# Redesigning a nanobody against a Paenibacillus stress protein

This site on a Paenibacillus stress protein mixes acidic side chains with greasy ones across helices and strands. A binder has to cover the hydrocarbon while compensating any charged or polar group it takes out of water.

Target sequence: MYEHLVLLKVKDSFTAEQREETVKKALAFKEEVPGILGISAGVIETENPQHKQGFALALRLTFEDKQACLHYDAHPAHQAFLKEVGPYIEEIIIADYPF

Starting nanobody (VHH): QVQLQESGGGLVQAGGSLRLSCTASGRTSRVFVMGWFRQAPGKDREFVAAINWGGSIKDNAGSVKGRFTISRDNAKNTVYLQMNSLKPEDTAVYYCAAISGKVSGDEYYYAYWGQGTQVTVSS

Structure prediction before any mutation:
Amino acid sequence: MYEHLVLLKVKDSFTAEQREETVKKALAFKEEVPGILGISAGVIETENPQHKQGFALALRLTFEDKQACLHYDAHPAHQAFLKEVGPYIEEIIIADYPF
Amino acid sequence: QVQLQESGGGLVQAGGSLRLSCTASGRTSRVFVMGWFRQAPGKDREFVAAINWGGSIKDNAGSVKGRFTISRDNAKNTVYLQMNSLKPEDTAVYYCAAISGKVSGDEYYYAYWGQGTQVTVSS
């Protein structure tokens, strides 16, 4: 199996409503993208600023294997998501690992 | 998995202008930040400027102070460096760099590097 973790720091202009909509779009990947075994996404509510580091959104995708994750990278649903959300992203952290 | 190709270097007189380009290919979804570093002969590699998808910019104002402008075309996976009012001190190999992280002036944050393009500014 292959895990794909993402943390997003977003511009202040990206509203609470836009953040919730982004979460919904990410969760919809389960239905749109082959090879996703599980998905979670959410608005980060970590209270301690030292732990949160200003990140606003988290995504976790569990793939069947690394190749499924690579196909996700190029998938039209993922590309549409990046085009829509990308202008508001200030920082991104990605962790990919096999398990 | 990501390839970067620079172009637009060359010889130019002091006071002149050049526009550098760098196009990313391969796994371009991992090219969140694109930027430029430069290295003059016998010197360490120096940060010039970087830009993310959203247009957030960091530059080395101390060395290029308003003379260089970084921009990006996300549809083409291409970053540009417009260099104006060029000085002999700007002579260097200019390297394109990329990462999926944050905009940074620290070269060790960058995962992907081009081969470089020579810029020579004559007096």

Numbering is sequential along each chain, not an antibody scheme. All structures and shifts in binding here are computed, and no measurement confirms them. Each candidate is built on, and compared with, the best design so far, which I call the template.

## R27F, R30N and K102N

The binder's Arg27 forms a salt bridge with target Asp73 and touches Leu70. Its Arg30 pairs with Asp73 and Asp96 and contacts Ile94, while its Lys102 rests against Glu91. Carrying these changes, the binder is predicted to be severely impaired. No reliable pose emerges, plausibly because so much positive charge disappears opposite an acidic surface.

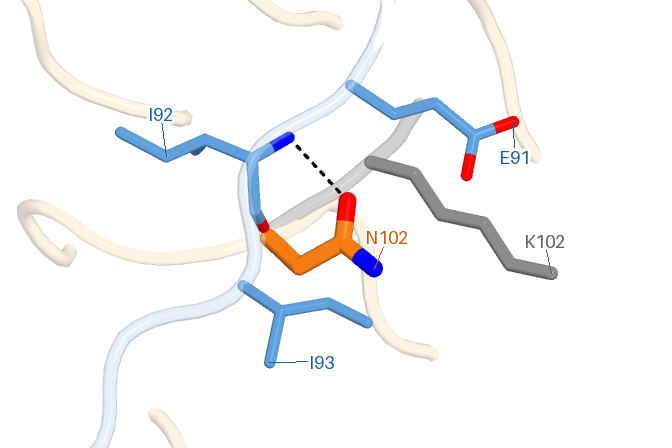
K102N near target Glu91, Ile92 and Ile93, with the old side chain gray, the new one orange and target residues blue. The close-ups each come from a single predicted structure, whose polar contacts are dashed; the discussion ignores those that don't recur across predictions.

## G54S

The backbone of Gly54, in the binder's CDR2, hydrogen-bonds to target Lys11. Honestly, G54S looks like a wash in the prediction. Serine keeps that bond, touches Pro87, and adds hydrogen bonds to Glu90 and the Ile89 backbone. These may only repay the cost of shedding water. The template stays.

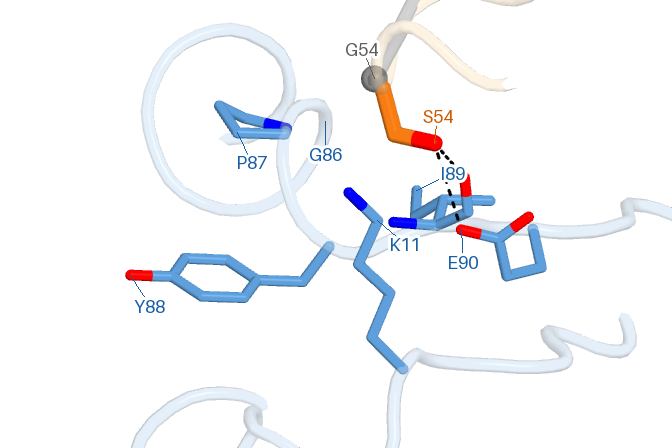
G54S with target Lys11, Pro87, Ile89 and Glu90.

## W53Y, G54S and Y109D

Binder Trp53 lies against target Leu82 and Gly86, Gly54 bonds to Lys11, and Tyr109 has no persistent contact. Here the changes raise predicted binding, and this becomes the template.

Tyr53 keeps only Gly86, Ser54 adds Pro87 and the Ile89 backbone, and Asp109 stays clear of the target. G54S alone is neutral, so the gain presumably needs at least one other change, but the contacts don't say which.

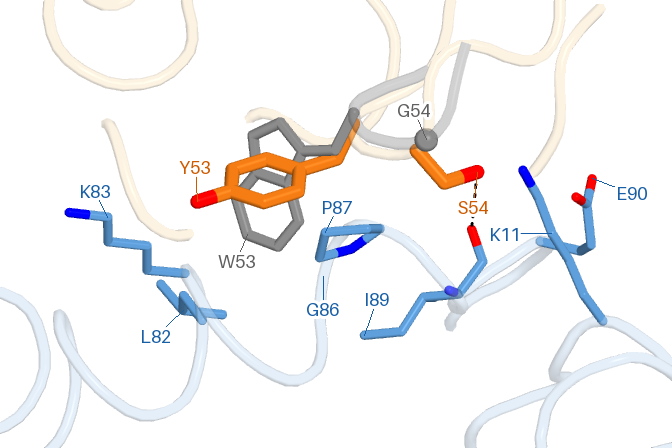
G54S and W53Y with target Lys11, Leu82, Gly86, Pro87 and Ile89.

## R27F, F32D and G101S

Binder Arg27 contacts target Leu70 and Asp73, Phe32 covers Ile89, Glu90 and Ile92, and Gly101 bonds backbone to backbone with Ile92. Predicted binding after these changes is far worse than the template's, with no trustworthy pose. Likely causes include the lost salt bridge and a carboxylate placed among isoleucines and glutamates.

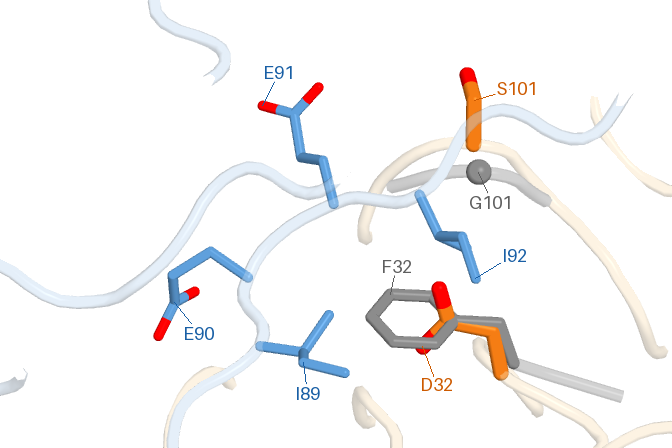
F32D and G101S laid onto the earlier design's pose, by target Ile89, Glu90, Glu91 and Ile92.

## S29G, R30K and S56L

Binder Ser29 hydrogen-bonds to target Asp73, Arg30 bridges Asp73 and Asp96, and Ser56 hydrogen-bonds to Glu90. The expected effect on affinity is strongly detrimental, and the complex cannot be modelled convincingly. Glycine and leucine remove hydroxyls, and lysine lacks arginine's broad guanidinium, so several polar contacts may fail together.

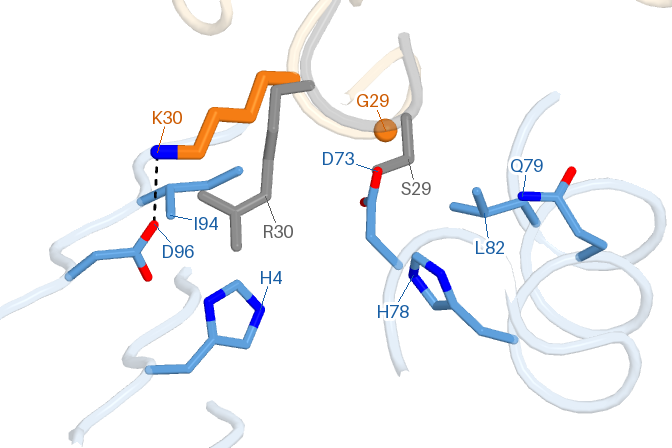
R30K and S29G with target Asp73, Ile94 and Asp96.

## S56T

Binder Ser56 offers its hydroxyl to target Glu90. On this prediction, S56T would make binding no different. Threonine keeps the bond, and its extra methyl apparently adds little. The template retains serine.

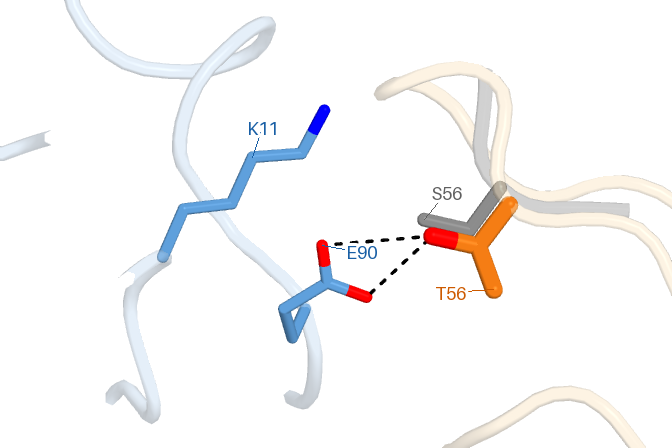
S56T with target Lys11 and Glu90.

## S29A

Ser29, in the binder's CDR1, hydrogen-bonds to target Asp73. Carrying S29A, the binder is improved in predicted binding and becomes the template.

Ala29 sits against Asp73, and binder Arg30 now packs there as well as forming its salt bridge. With arginines already serving that carboxylate, the hydroxyl may be dispensable, and a methyl may let the loop settle better.

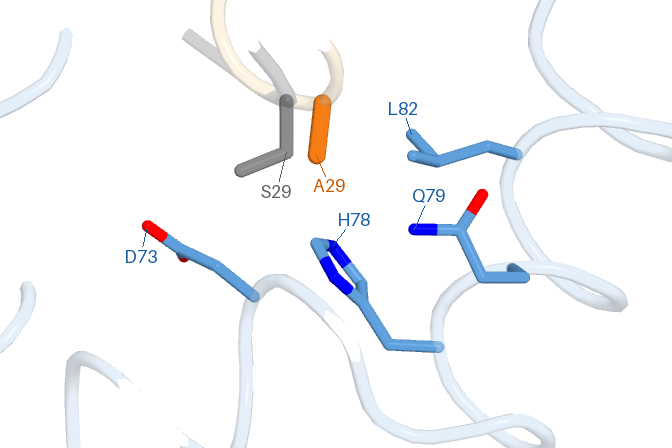
S29A with target Asp73, His78, Gln79 and Leu82.

## A29S, S54G and S56T

Binder Ala29 touches target Asp73, Ser54 engages Lys11, Pro87, Ile89 and Glu90, and Ser56 bonds to Glu90. Honestly, this candidate looks like a step backward computationally.

Ser29 regains its hydrogen bond and Thr56 keeps its own, but Gly54 holds only Lys11. Binder Arg27 gains packing on Asp73 as Arg30 loses it, Phe32 leaves Glu91, and Gly101 loses its bond to Ile92. Undoing the helpful S29A probably contributes.

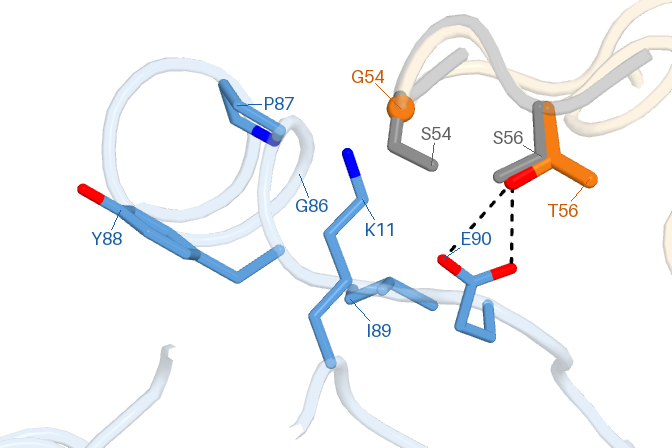
S54G and S56T with target Lys11, Pro87, Ile89 and Glu90.

## F32L, S54R and K102E

Binder Phe32 spans target Ile89 through Ile92, Ser54 nestles by Lys11 and Pro87, and Lys102 touches Glu91. Here the changes sharply lower predicted binding, leaving no credible pose. Each is suspect: leucine covers less surface, arginine brings bulk and like charge to Lys11, and glutamate faces another glutamate.

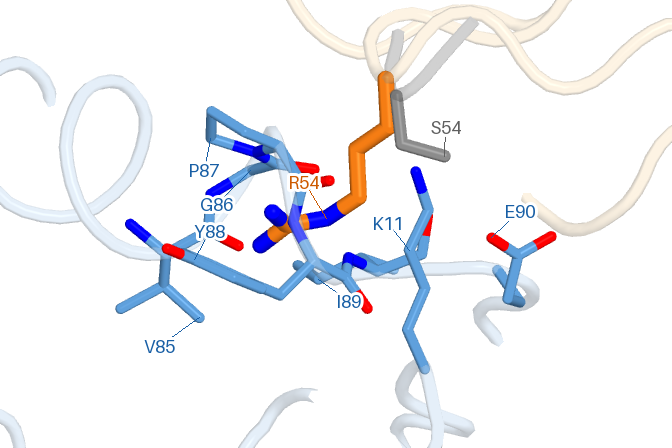
S54R laid onto the earlier design's pose, by target Lys11, Pro87, Ile89 and Glu90.

## R30K and G101S

Binder Arg30 pairs with target Asp73 and Asp96, and Gly101 bonds to the Ile92 backbone. Modelled binding after these changes is much worse than the template's.

Ser101 preserves the backbone bond, but Lys30 reaches only Asp96. A single ammonium group probably cannot span the aspartates as guanidinium does, although a cost from Ser101 remains possible.

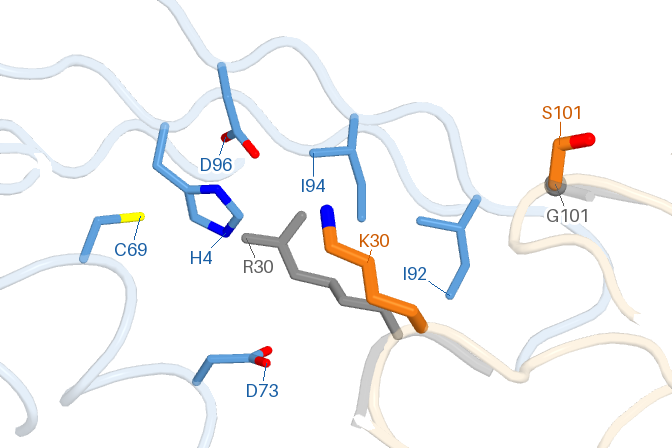
R30K and G101S with target Asp73, Ile92, Ile94 and Asp96.

## S56T with Ala29 in place

Binder Ser56 still bonds to target Glu90 in this template. As for an effect of S56T on affinity, essentially none is expected. The bond survives, suggesting that either hydroxyl serves, and the template stands.

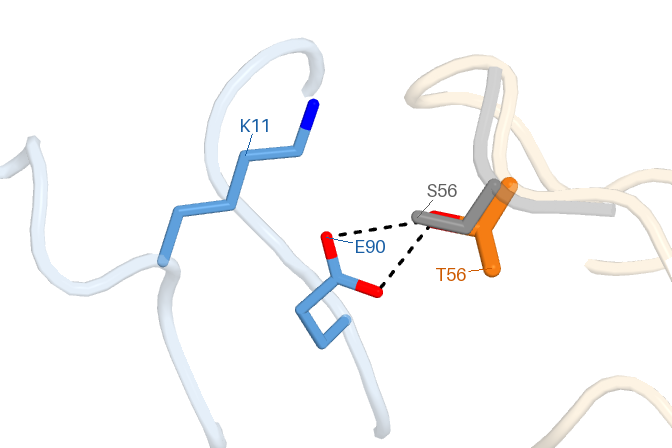
S56T beside target Glu90 and Lys11.

## N52Y

Binder Asn52 hydrogen-bonds to the backbone of target Glu90. On this prediction, N52Y would make binding far weaker. No dependable pose is found, probably because a large ring cannot reproduce the short amide's approach to the backbone.

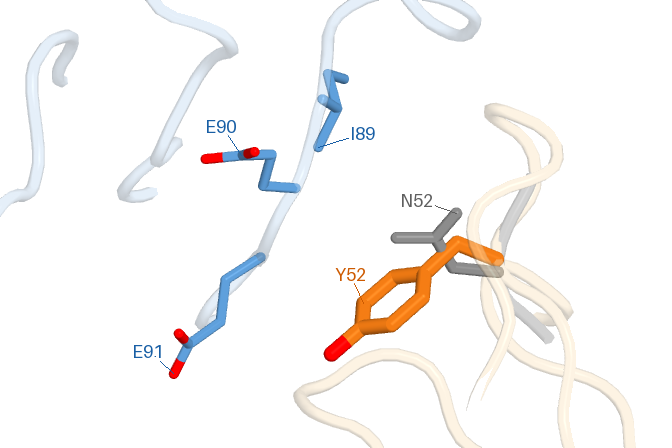
N52Y with target Ile89, Glu90 and Glu91.

## R30A and N52M

Binder Arg30 holds target Asp73 and Asp96, while Asn52 bonds to the Glu90 backbone. Carrying both changes, the binder is predicted to be impaired.

Ala30 makes no lasting contact, and Met52 leans on Ile89 and Glu90 without the bond. Binder Thr28 and Phe32 pick up Leu82, while Ala29 leaves Asp73 and Phe32 leaves Glu90 and Glu91. The new packing seems insufficient to replace the polar anchors. Why this fares less badly than R30K with G101S is unclear.

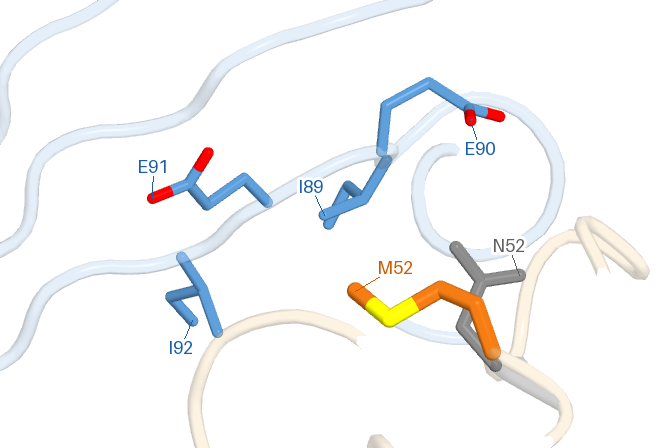
N52M with target Ile89, Glu90, Glu91 and Ile92.

## R27Y and F32N

Binder Arg27 touches target Leu70 and pairs with Asp73, and Phe32 covers Ile89 through Ile92. Honestly, this candidate looks like a large step backward in the model.

Tyr27 keeps Leu70 but loses the salt bridge, Asn32 touches only Ile92, and binder Gly101 loses its backbone bond. Both the missing charge and the reduced hydrophobic cover could be responsible.

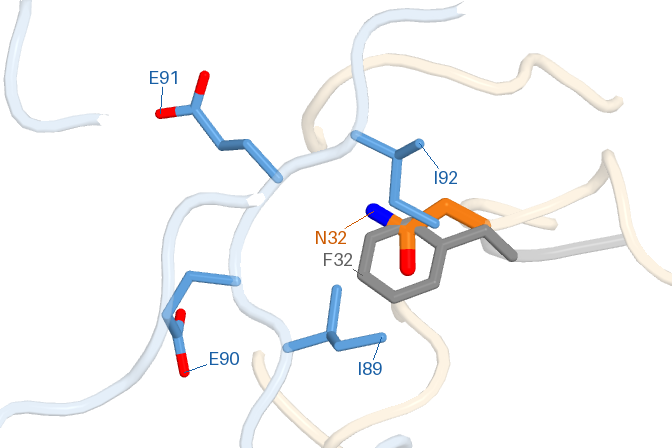
F32N with target Ile89, Glu90, Glu91 and Ile92.

## S54Q

Binder Ser54 touches target Pro87 and hydrogen-bonds to Lys11, Ile89 and Glu90. Here S54Q drastically lowers predicted binding, and no convincing pose remains. Glycine and serine both fit, whereas candidates with glutamine or arginine fare badly, so space is probably tight.

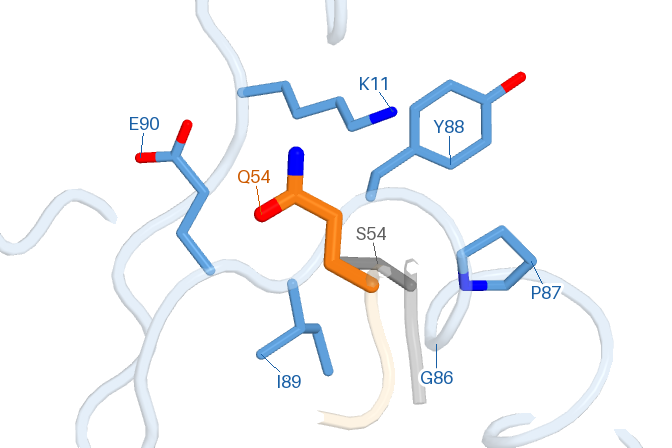
S54Q with target Lys11, Pro87, Ile89 and Glu90.

## S56T and I99N

Binder Ser56 bonds to target Glu90, and Ile99 in CDR3 has no stable target contact. Computed binding after these changes is better than the template's, so both are carried forward.

Thr56 keeps the bond and Asn99 stays off the target. Binder Arg30 trades packing on Asp73 for Ile94, and Phe32 leaves Glu91. Since S56T alone is neutral on the same template, I99N probably matters, perhaps through loop shape. The contacts offer no clear explanation.

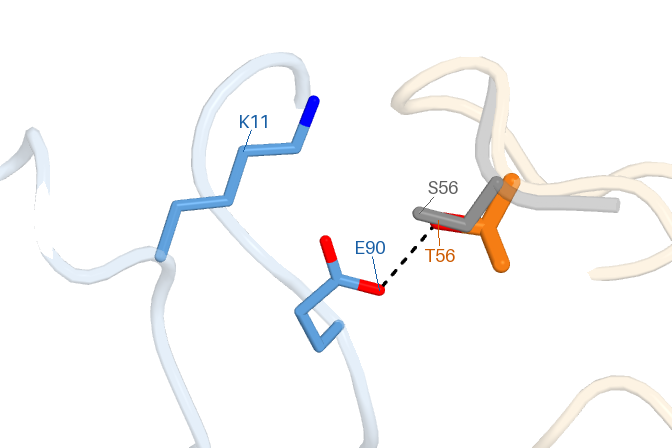
S56T with target Glu90 and Lys11.

## A29R

Binder Ala29 rests against target Asp73. The expected effect of A29R on affinity is heavily detrimental.

Arg29 forms a salt bridge with Asp73, bonds to its backbone, and touches Ala74 and Leu82. Meanwhile binder Arg30 loses its Asp73 salt bridge and Ile94 contact. The newcomer appears to displace a better-placed arginine, so the template keeps alanine.

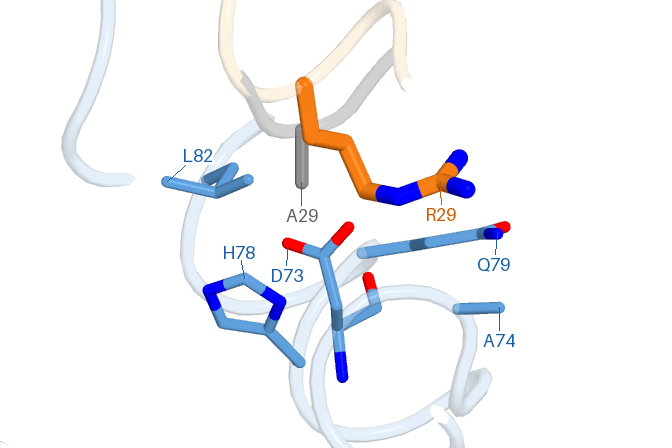
A29R with target Asp73, Ala74 and Leu82.

## The resulting design

The best design carries S29A, W53Y, G54S, S56T, I99N and Y109D. It is predicted to bind far better than the start, with a confidently modelled interface.

Final sequence: QVQLQESGGGLVQAGGSLRLSCTASGRTARVFVMGWFRQAPGKDREFVAAINYSGTIKDNAGSVKGRFTISRDNAKNTVYLQMNSLKPEDTAVYYCAANSGKVSGDEYDYAYWGQGTQVTVSS

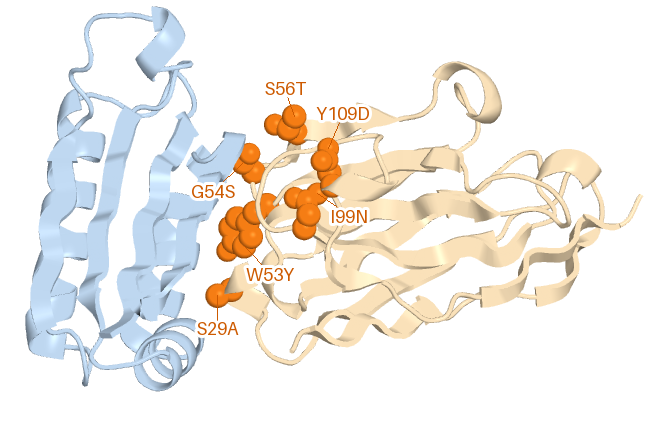
The final complex, with the target pale blue, the binder pale orange and side chains that differ from the start as orange spheres.

## What this target wants

The predictions favor binder Arg27 against target Leu70 and Asp73, Arg30 spanning Asp73 and Asp96, and a small alanine at 29. Along the target's Ile89 to Ile92 stretch, they favor aromatic cover from Phe32, backbone hydrogen bonds from Asn52 and Gly101, and Lys102 beside Glu91. Positions 27, 30, 32, 101 and 102 change only alongside others, so their individual importance is inferred.

In CDR2, the models favor a small residue at 54 and a hydroxyl at 56 for target Glu90, and accommodate Tyr53 over Gly86 and Pro87. Asn99 and Asp109 accompany gains without steady target contacts.

The predictions argue against bulk at binder positions 29, 52 and 54, against replacing the CDR1 arginines or shrinking Phe32, and against adding a contact that displaces an existing anchor.